# Substitutions in a nanobody designed against a bacterial ABM domain-containing protein

The target was a bacterial ABM domain-containing protein.

Target sequence: MFARVITVHAQPGKIDEAATVYRDSIIPAAKNQKGFKDAMLLTDPVTGKGISVTLWETEADQKASEASGYVSQQLAKIVPLLAGPPVRESFVVSAKG

Starting nanobody, numbered sequentially along the chain: QVQLVESGGGLVQAGGSLRLSCAASESISSFEYMGWFRQAPGPEREFVATIDLRDGLKYYRNSVKGRFTISRDNAKNTVYLQMNNMKPEDTAVYYCAARRPGSPPSPNGFDYWGQGTQVTVSS

All structures and effects on binding described here came from computation, not experiment.

## Round 1

Ser106→Val and Pro107→Arg, both in CDR3, were together predicted to improve binding. Neither original residue had held a steady contact, whereas Arg107 lay against target His9 and Val106 grazed it. Binder Pro105 also took over from Arg99 in packing against target Val87. The loop's wider reach may explain the gain, and this variant became the current lead.

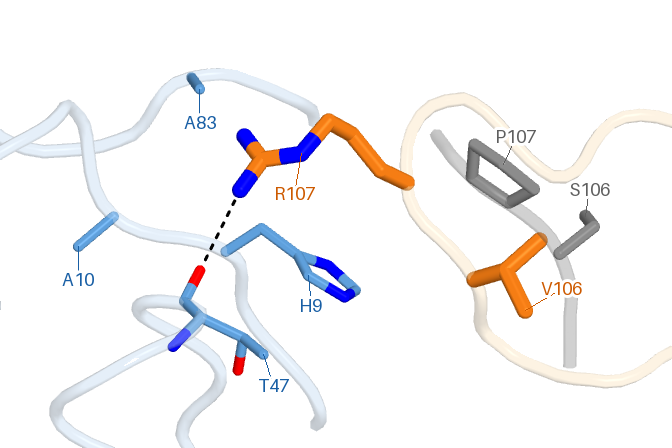
Pro107→Arg and Ser106→Val, with old side chains in gray, new ones in orange, and target His9, Ala10, Thr47 and Ala83 in blue. Only one of the repeated predictions is pictured each time, with dashes for its possible hydrogen bonds; a bond that most other predictions lack is treated as absent in the text.

## Round 2

Tyr59→Leu in CDR2 and Asn108→Trp in CDR3 were predicted to be tolerated, leaving binding about the same. Leucine preserved the tyrosine's contacts with target Leu75 and Pro86, and tryptophan brought a previously unengaged position against target Ala83 and Gly84. Binder Arg99 regained target Val87 from Pro105 and formed a salt bridge with target Glu89. The added contacts yielded no net benefit, so the current lead was unchanged.

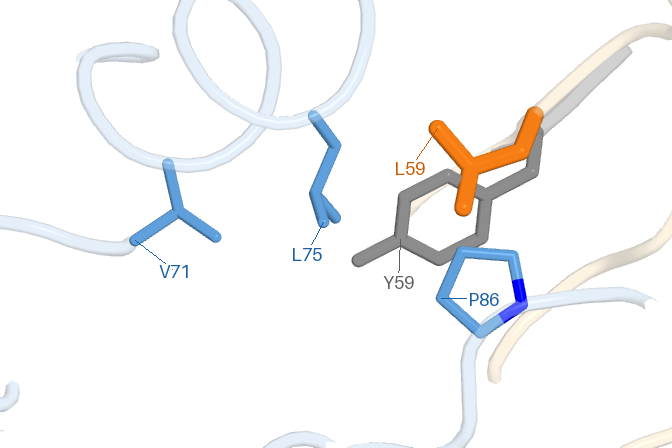
Tyr59→Leu beside target Val71, Leu75 and Pro86.

## Round 3

With Arg54→Asp and Tyr59→Ile in CDR2 and Phe110→Ile in CDR3, the modelled interaction got weaker. Asp54 removed a positive charge near target Arg88 but gave up a hydrogen bond to its backbone. Ile59 exchanged target Leu75 for Val79, and Ile110 lost a faint contact with target Pro85. Binder Tyr33 also left target Val87 and the Arg88 backbone, suggesting a looser hold on that strand. The variant was discarded.

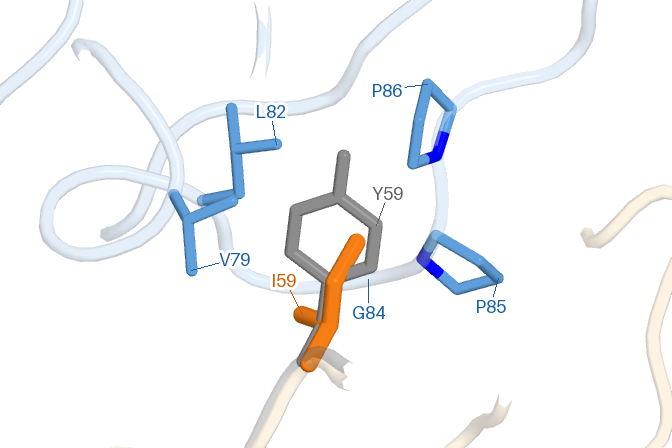
Tyr59→Ile near target Val79, Pro85 and Pro86, with the old binder superimposed on the new pose.

## Round 4

Leu57→Trp in CDR2, with Arg99→Met and Pro105→Leu in CDR3, was predicted to stabilize the complex greatly. Leu57 had only brushed target Ser72 and Arg88, but the broad indole packed against Leu75 and Arg88. Met99 made firmer contact with target Val87, a natural partner for a nonpolar chain. Leu105 traded the proline's packing against target Thr7 and Val87 for a backbone hydrogen bond to target Lys49, possibly because the loop was freed from the proline ring.

The pose shifted, bringing binder Tyr33 against target Arg88 and binder Glu32 against target Glu89, while binder Arg54 lost its hydrogen bond. No substitution could be credited alone, and all three passed into the current lead.

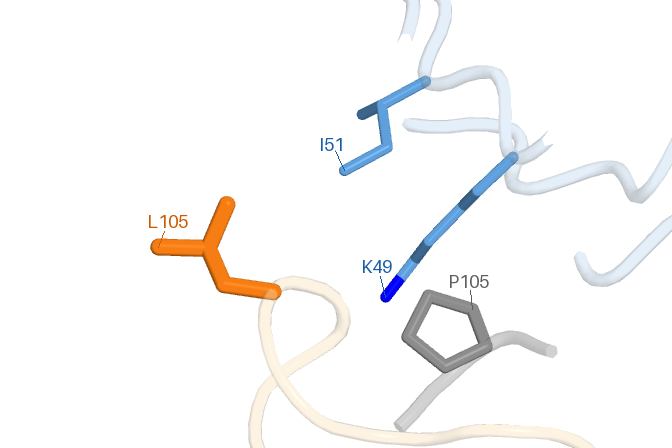
Pro105→Leu near target Lys49 and Ile51, with the old binder superimposed on the new pose.

## Round 5

Trp57→Tyr and Arg107→His were predicted to be severely damaging. In the current lead, Trp57 covered target Leu75 and Arg88, while Arg107 made a backbone hydrogen bond to target Lys49 and a salt bridge with target Glu89. Tyrosine offers less surface, and the shorter, mostly neutral histidine is a poor partner for glutamate. These explanations remained inferences, because the variant could not be placed reliably on the target. It was not kept.

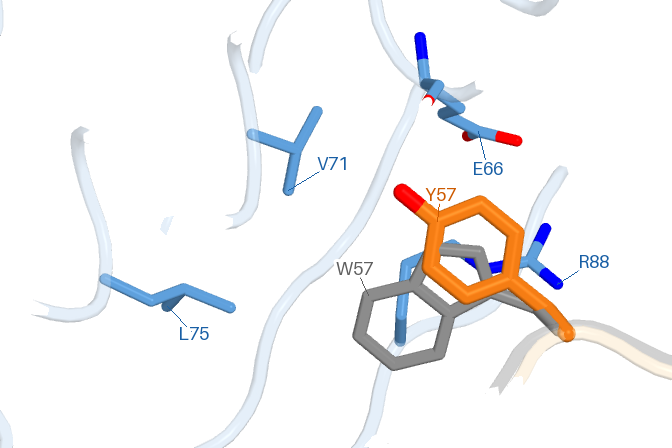
Trp57→Tyr, overlaid on the earlier pose, with target Glu66, Val71, Leu75 and Arg88.

## Round 6

A variant carrying Glu32→Tyr in CDR1 and Trp57→Ile was predicted to bind far more weakly. Tyr32 stayed against target Glu89 without the charge repulsion, but Ile57 only skimmed target Ser72 and Arg88. As the pose moved, framework residues Phe37 and Phe47 lost target Pro85 and Val79, respectively. Losing the indole probably outweighed any electrostatic relief, and the current lead stood.

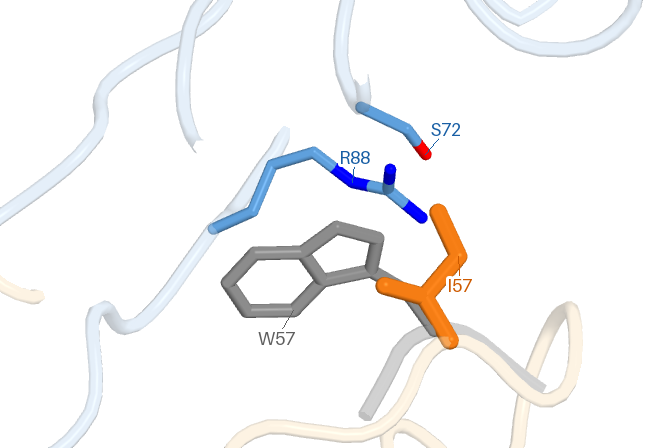
Trp57→Ile near target Ser72 and Arg88, with the old binder superimposed on the new pose.

## Round 7

Glu32→Ala, combined with Leu53→Met and Lys58→Thr in CDR2, was predicted to be advantageous. Alanine made no steady contact, but it removed a carboxylate that had pressed against the similarly charged target Glu89. Positions 53 and 58 had no lasting contact before or after. Relief of repulsion was therefore the simplest explanation, although it was not tested in isolation. All three substitutions entered the current lead.

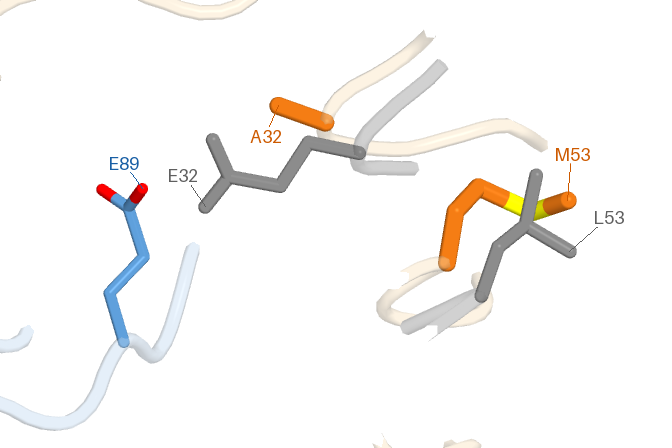
Glu32→Ala and Leu53→Met, shown with target Glu89.

## Round 8

The reversions Trp57→Leu and Leu105→Pro were predicted to impair binding sharply. Leu57 still met target Arg88 but no longer Leu75, and Pro105 returned to target Thr7 and Val87 without the hydrogen bond to Lys49. In the altered pose, binder Tyr59 lost target Val79 and binder Pro104 lost target Val5. Met99 was still present, which implied that one or both reverted positions had contributed to the gain in round 4. Neither reversion was kept.

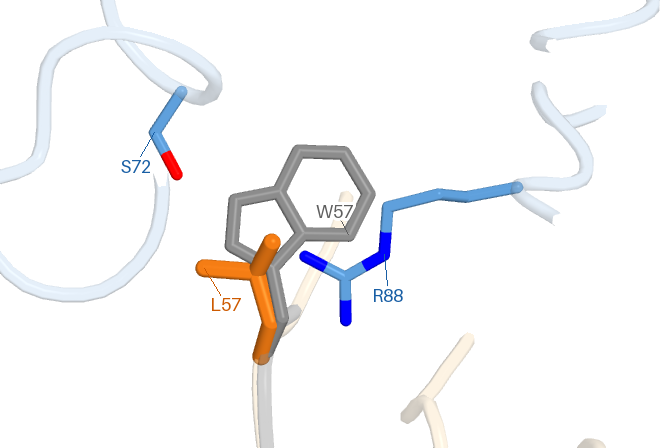
Trp57→Leu near target Ser72 and Arg88, with the old binder superimposed on the new pose.

## Round 9

Tyr33→Phe in CDR1, Thr50→Leu in CDR2 and Asn108→Thr were predicted to destabilize the complex greatly. Phenylalanine lacks the hydroxyl through which Tyr33 presumably bonded to the backbone of target Arg88, and leucine may have crowded target Pro85, where Thr50 had rested. Asn108 had made only glancing contact with target His9 and Lys49. No dependable pose emerged to test these ideas, and the variant was dropped.

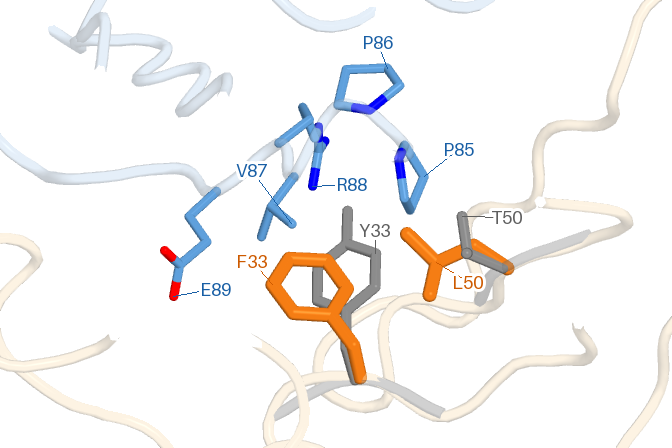
Tyr33→Phe and Thr50→Leu, overlaid on the earlier pose, with target Pro85 through Glu89.

## Round 10

The modelled interaction became much weaker with Met99→Arg, Val106→Ile and Gly109→Tyr, all in CDR3. Arg99 exchanged packing against target Val87 for a salt bridge with Glu89, Ile106 made no steady contact, and Tyr109 spread over target Thr7, His9, Pro85 and Val87. However, the pose shifted, and binder Pro104 lost target Val5, Phe91 and Lys49. The new contacts apparently displaced more valuable ones, so the current lead was retained.

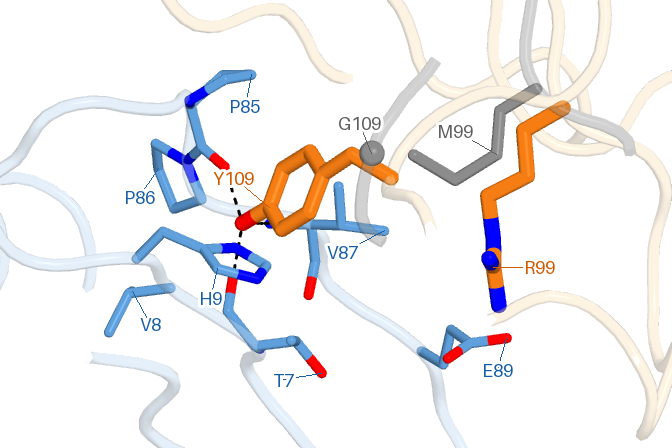
Gly109→Tyr and Met99→Arg with target Thr7, His9, Pro85, Val87 and Glu89.

## Round 11

Tyr33→Phe, Pro104→Thr and Gly109→Arg were predicted to be highly damaging. Phe33 still packed against target Val87 and Arg88 but lost the hydrogen bond. Thr104 left target Val5, Phe91 and Lys49 for Thr7, Val87 and Glu89, while Arg109 found no steady partner. Binder Arg107 also lost its bonds to target Lys49 and Glu89. Both the missing hydroxyl and a rearranged CDR3 may have contributed, and the variant was set aside.

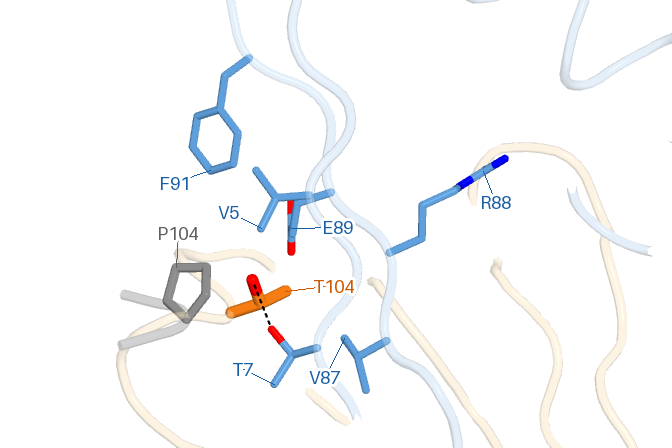
Pro104→Thr among target Val5, Thr7, Val87, Glu89 and Phe91.

## Round 12

With Tyr33→Ile, Pro104→Trp and Leu105→Glu, the nanobody was predicted to bind much more weakly. Ile33 retained only target Val87, Trp104 lay against target Glu89 instead of the hydrophobic Val5 and Phe91, and Glu105 disengaged. The backbone hydrogen bonds from CDR3 to target Lys49 disappeared, as did the salt bridge from binder Arg107. Extra bulk seemed unable to replace the loop's earlier fit, and the current lead remained.

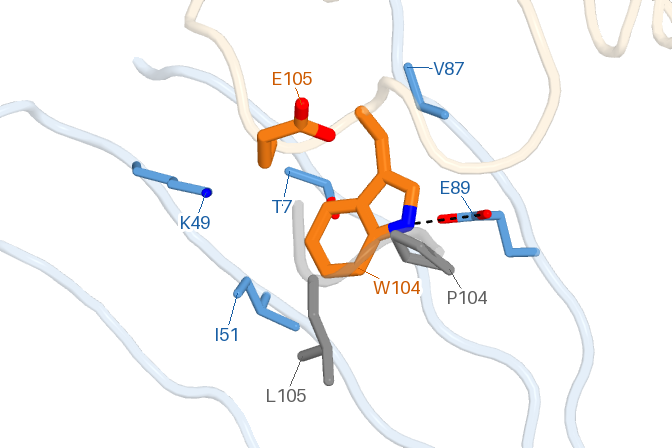
Pro104→Trp and Leu105→Glu near target Lys49, Ile51 and Glu89, with the old binder superimposed on the new pose.

## Round 13

Tyr33→Trp, Tyr59→Gln and Leu105→Val were predicted to impair binding severely. Tyr59 had covered target Leu75, Val79 and Pro86, a nonpolar patch that glutamine would suit less well than the leucine of round 2. The other substitutions altered residues that had hydrogen-bonded to target Arg88 and Lys49. Without a reliable pose the cause stayed unresolved, and none was carried forward.

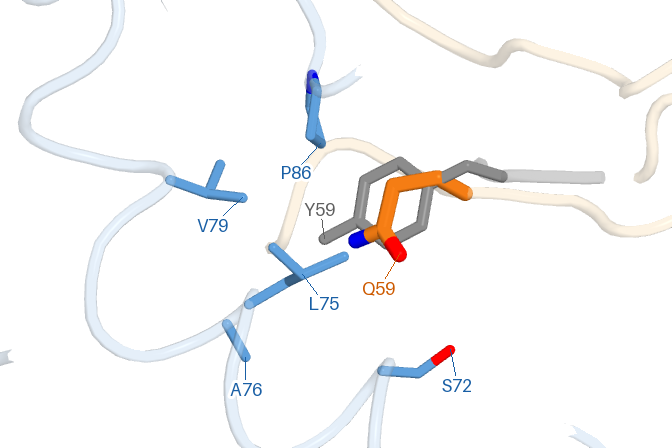
Tyr59→Gln with target Ser72, Leu75, Ala76, Val79 and Pro86.

## Round 14

Together, Tyr33→Met, Asp52→Arg in CDR2 and Val106→Gly were predicted to destabilize the complex substantially. Asp52 had formed a salt bridge with target Arg88, so reversing its charge probably turned attraction into repulsion. Methionine could not reproduce the tyrosine's hydrogen bond, and glycine may have loosened CDR3. The variant's placement was too uncertain to confirm any of this, and it was discarded.

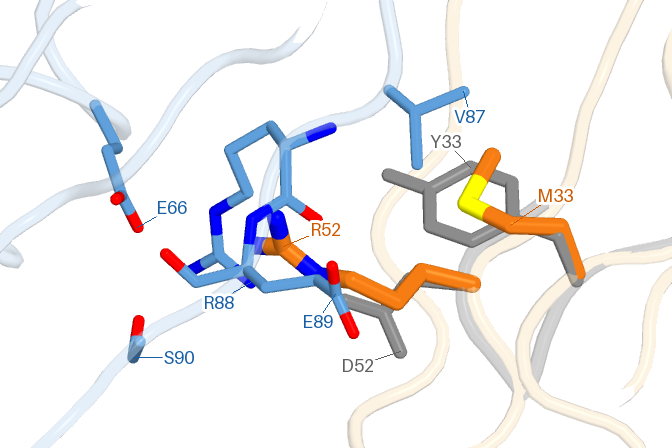
Tyr33→Met and Asp52→Arg, overlaid on the earlier pose, with target Glu66, Val87, Arg88 and Glu89.

## Round 15

Tyr33→Thr, Leu105→Trp and Arg107→Leu made the modelled interaction far weaker. Threonine was probably too short to reach the backbone of target Arg88, leucine could not form a salt bridge with target Glu89, and tryptophan may have disturbed the loop beside target Lys49. No trustworthy arrangement of the complex was obtained, and the current lead was kept.

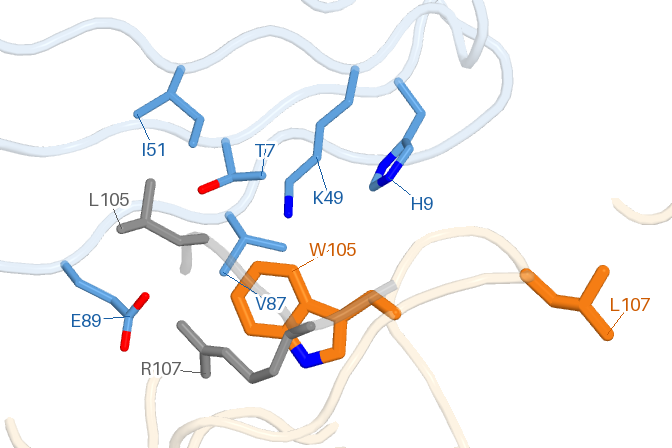
Leu105→Trp and Arg107→Leu, overlaid on the earlier pose, with target His9, Lys49, Ile51 and Glu89.

## Round 16

The aromatic substitutions Tyr33→Trp, Arg107→Tyr and Gly109→Phe were predicted to be very damaging. They removed the hydroxyl directed at target Arg88 and the charge paired with target Glu89, while adding bulk near target His9. The rings apparently did not compensate, although no convincing pose was available to show why. The variant was not retained.

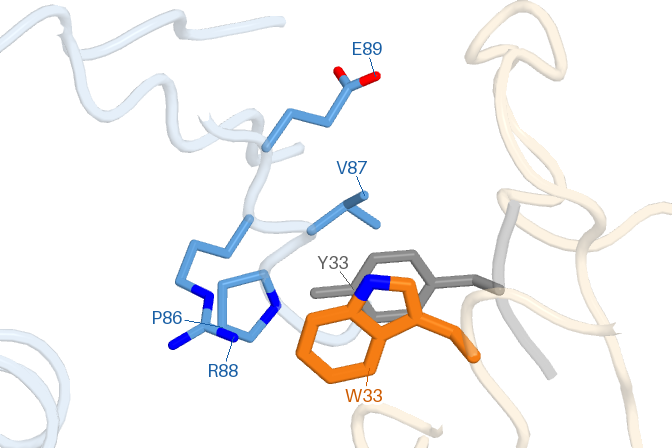
Tyr33→Trp beside target Pro86, Val87, Arg88 and Glu89.

## Round 17

After Trp57→Asp and Asn108→Leu, the nanobody was predicted to bind far more weakly. Aspartate might in principle pair with target Arg88, but it offers little nonpolar surface to Leu75. Since Asn108 had been peripheral, the loss of tryptophan was the likelier cause, though the new contacts could not be established. The current lead was unchanged.

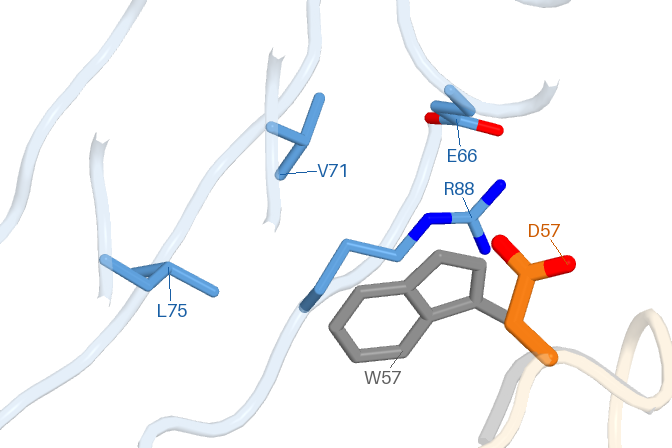
Trp57→Asp, overlaid on the earlier pose, with target Glu66, Val71, Leu75 and Arg88.

## The resulting design and the target's preferences

The best design was the lead from round 7, which was predicted to bind far more tightly than the starting nanobody. It carried Glu32→Ala, Leu53→Met, Leu57→Trp, Lys58→Thr, Arg99→Met, Pro105→Leu, Ser106→Val and Pro107→Arg.

Its sequence: QVQLVESGGGLVQAGGSLRLSCAASESISSFAYMGWFRQAPGPEREFVATIDMRDGWTYYRNSVKGRFTISRDNAKNTVYLQMNNMKPEDTAVYYCAAMRPGSPLVRNGFDYWGQGTQVTVSS

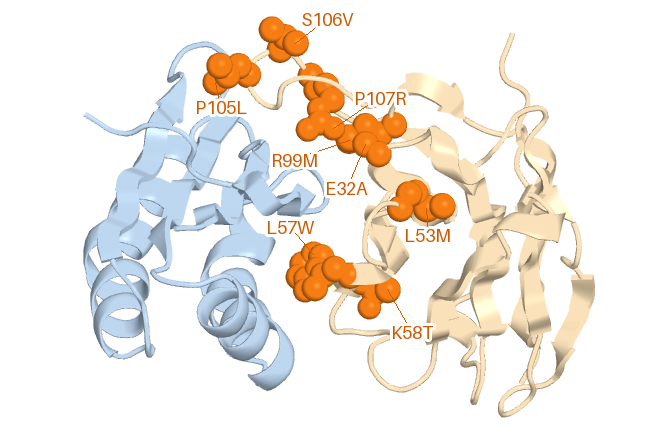
The whole complex, with the target in pale blue, the binder in pale orange and the substituted side chains as orange spheres.

Because substitutions always came in groups, preferences at single positions were inferred. The predictions favored a binder that gripped the target from Pro85 to Glu89. Around target Arg88, this meant a tyrosine at binder position 33 to bond with the backbone, aspartates at 52 and 55 to pair with the charge, and a tryptophan at 57 to span across to target Leu75. Binder Phe37, Phe47 and Thr50 covered target Pro85, binder Met99 met target Val87, and position 59 suited a largely nonpolar side chain against target Leu75 and Pro86. In CDR3, the predictions favored Pro104 against target Val5 and Phe91, backbone hydrogen bonds from Pro104, Leu105 and Arg107 to target Lys49, and a positive charge at 107 for target Glu89.

The predictions argued against an acid at binder position 32, a positive charge at 52 and bulky residues at 109. Every variant that replaced Tyr33, Trp57, Pro104, Leu105 or Arg107 was predicted to bind far more weakly, even when it gained other contacts.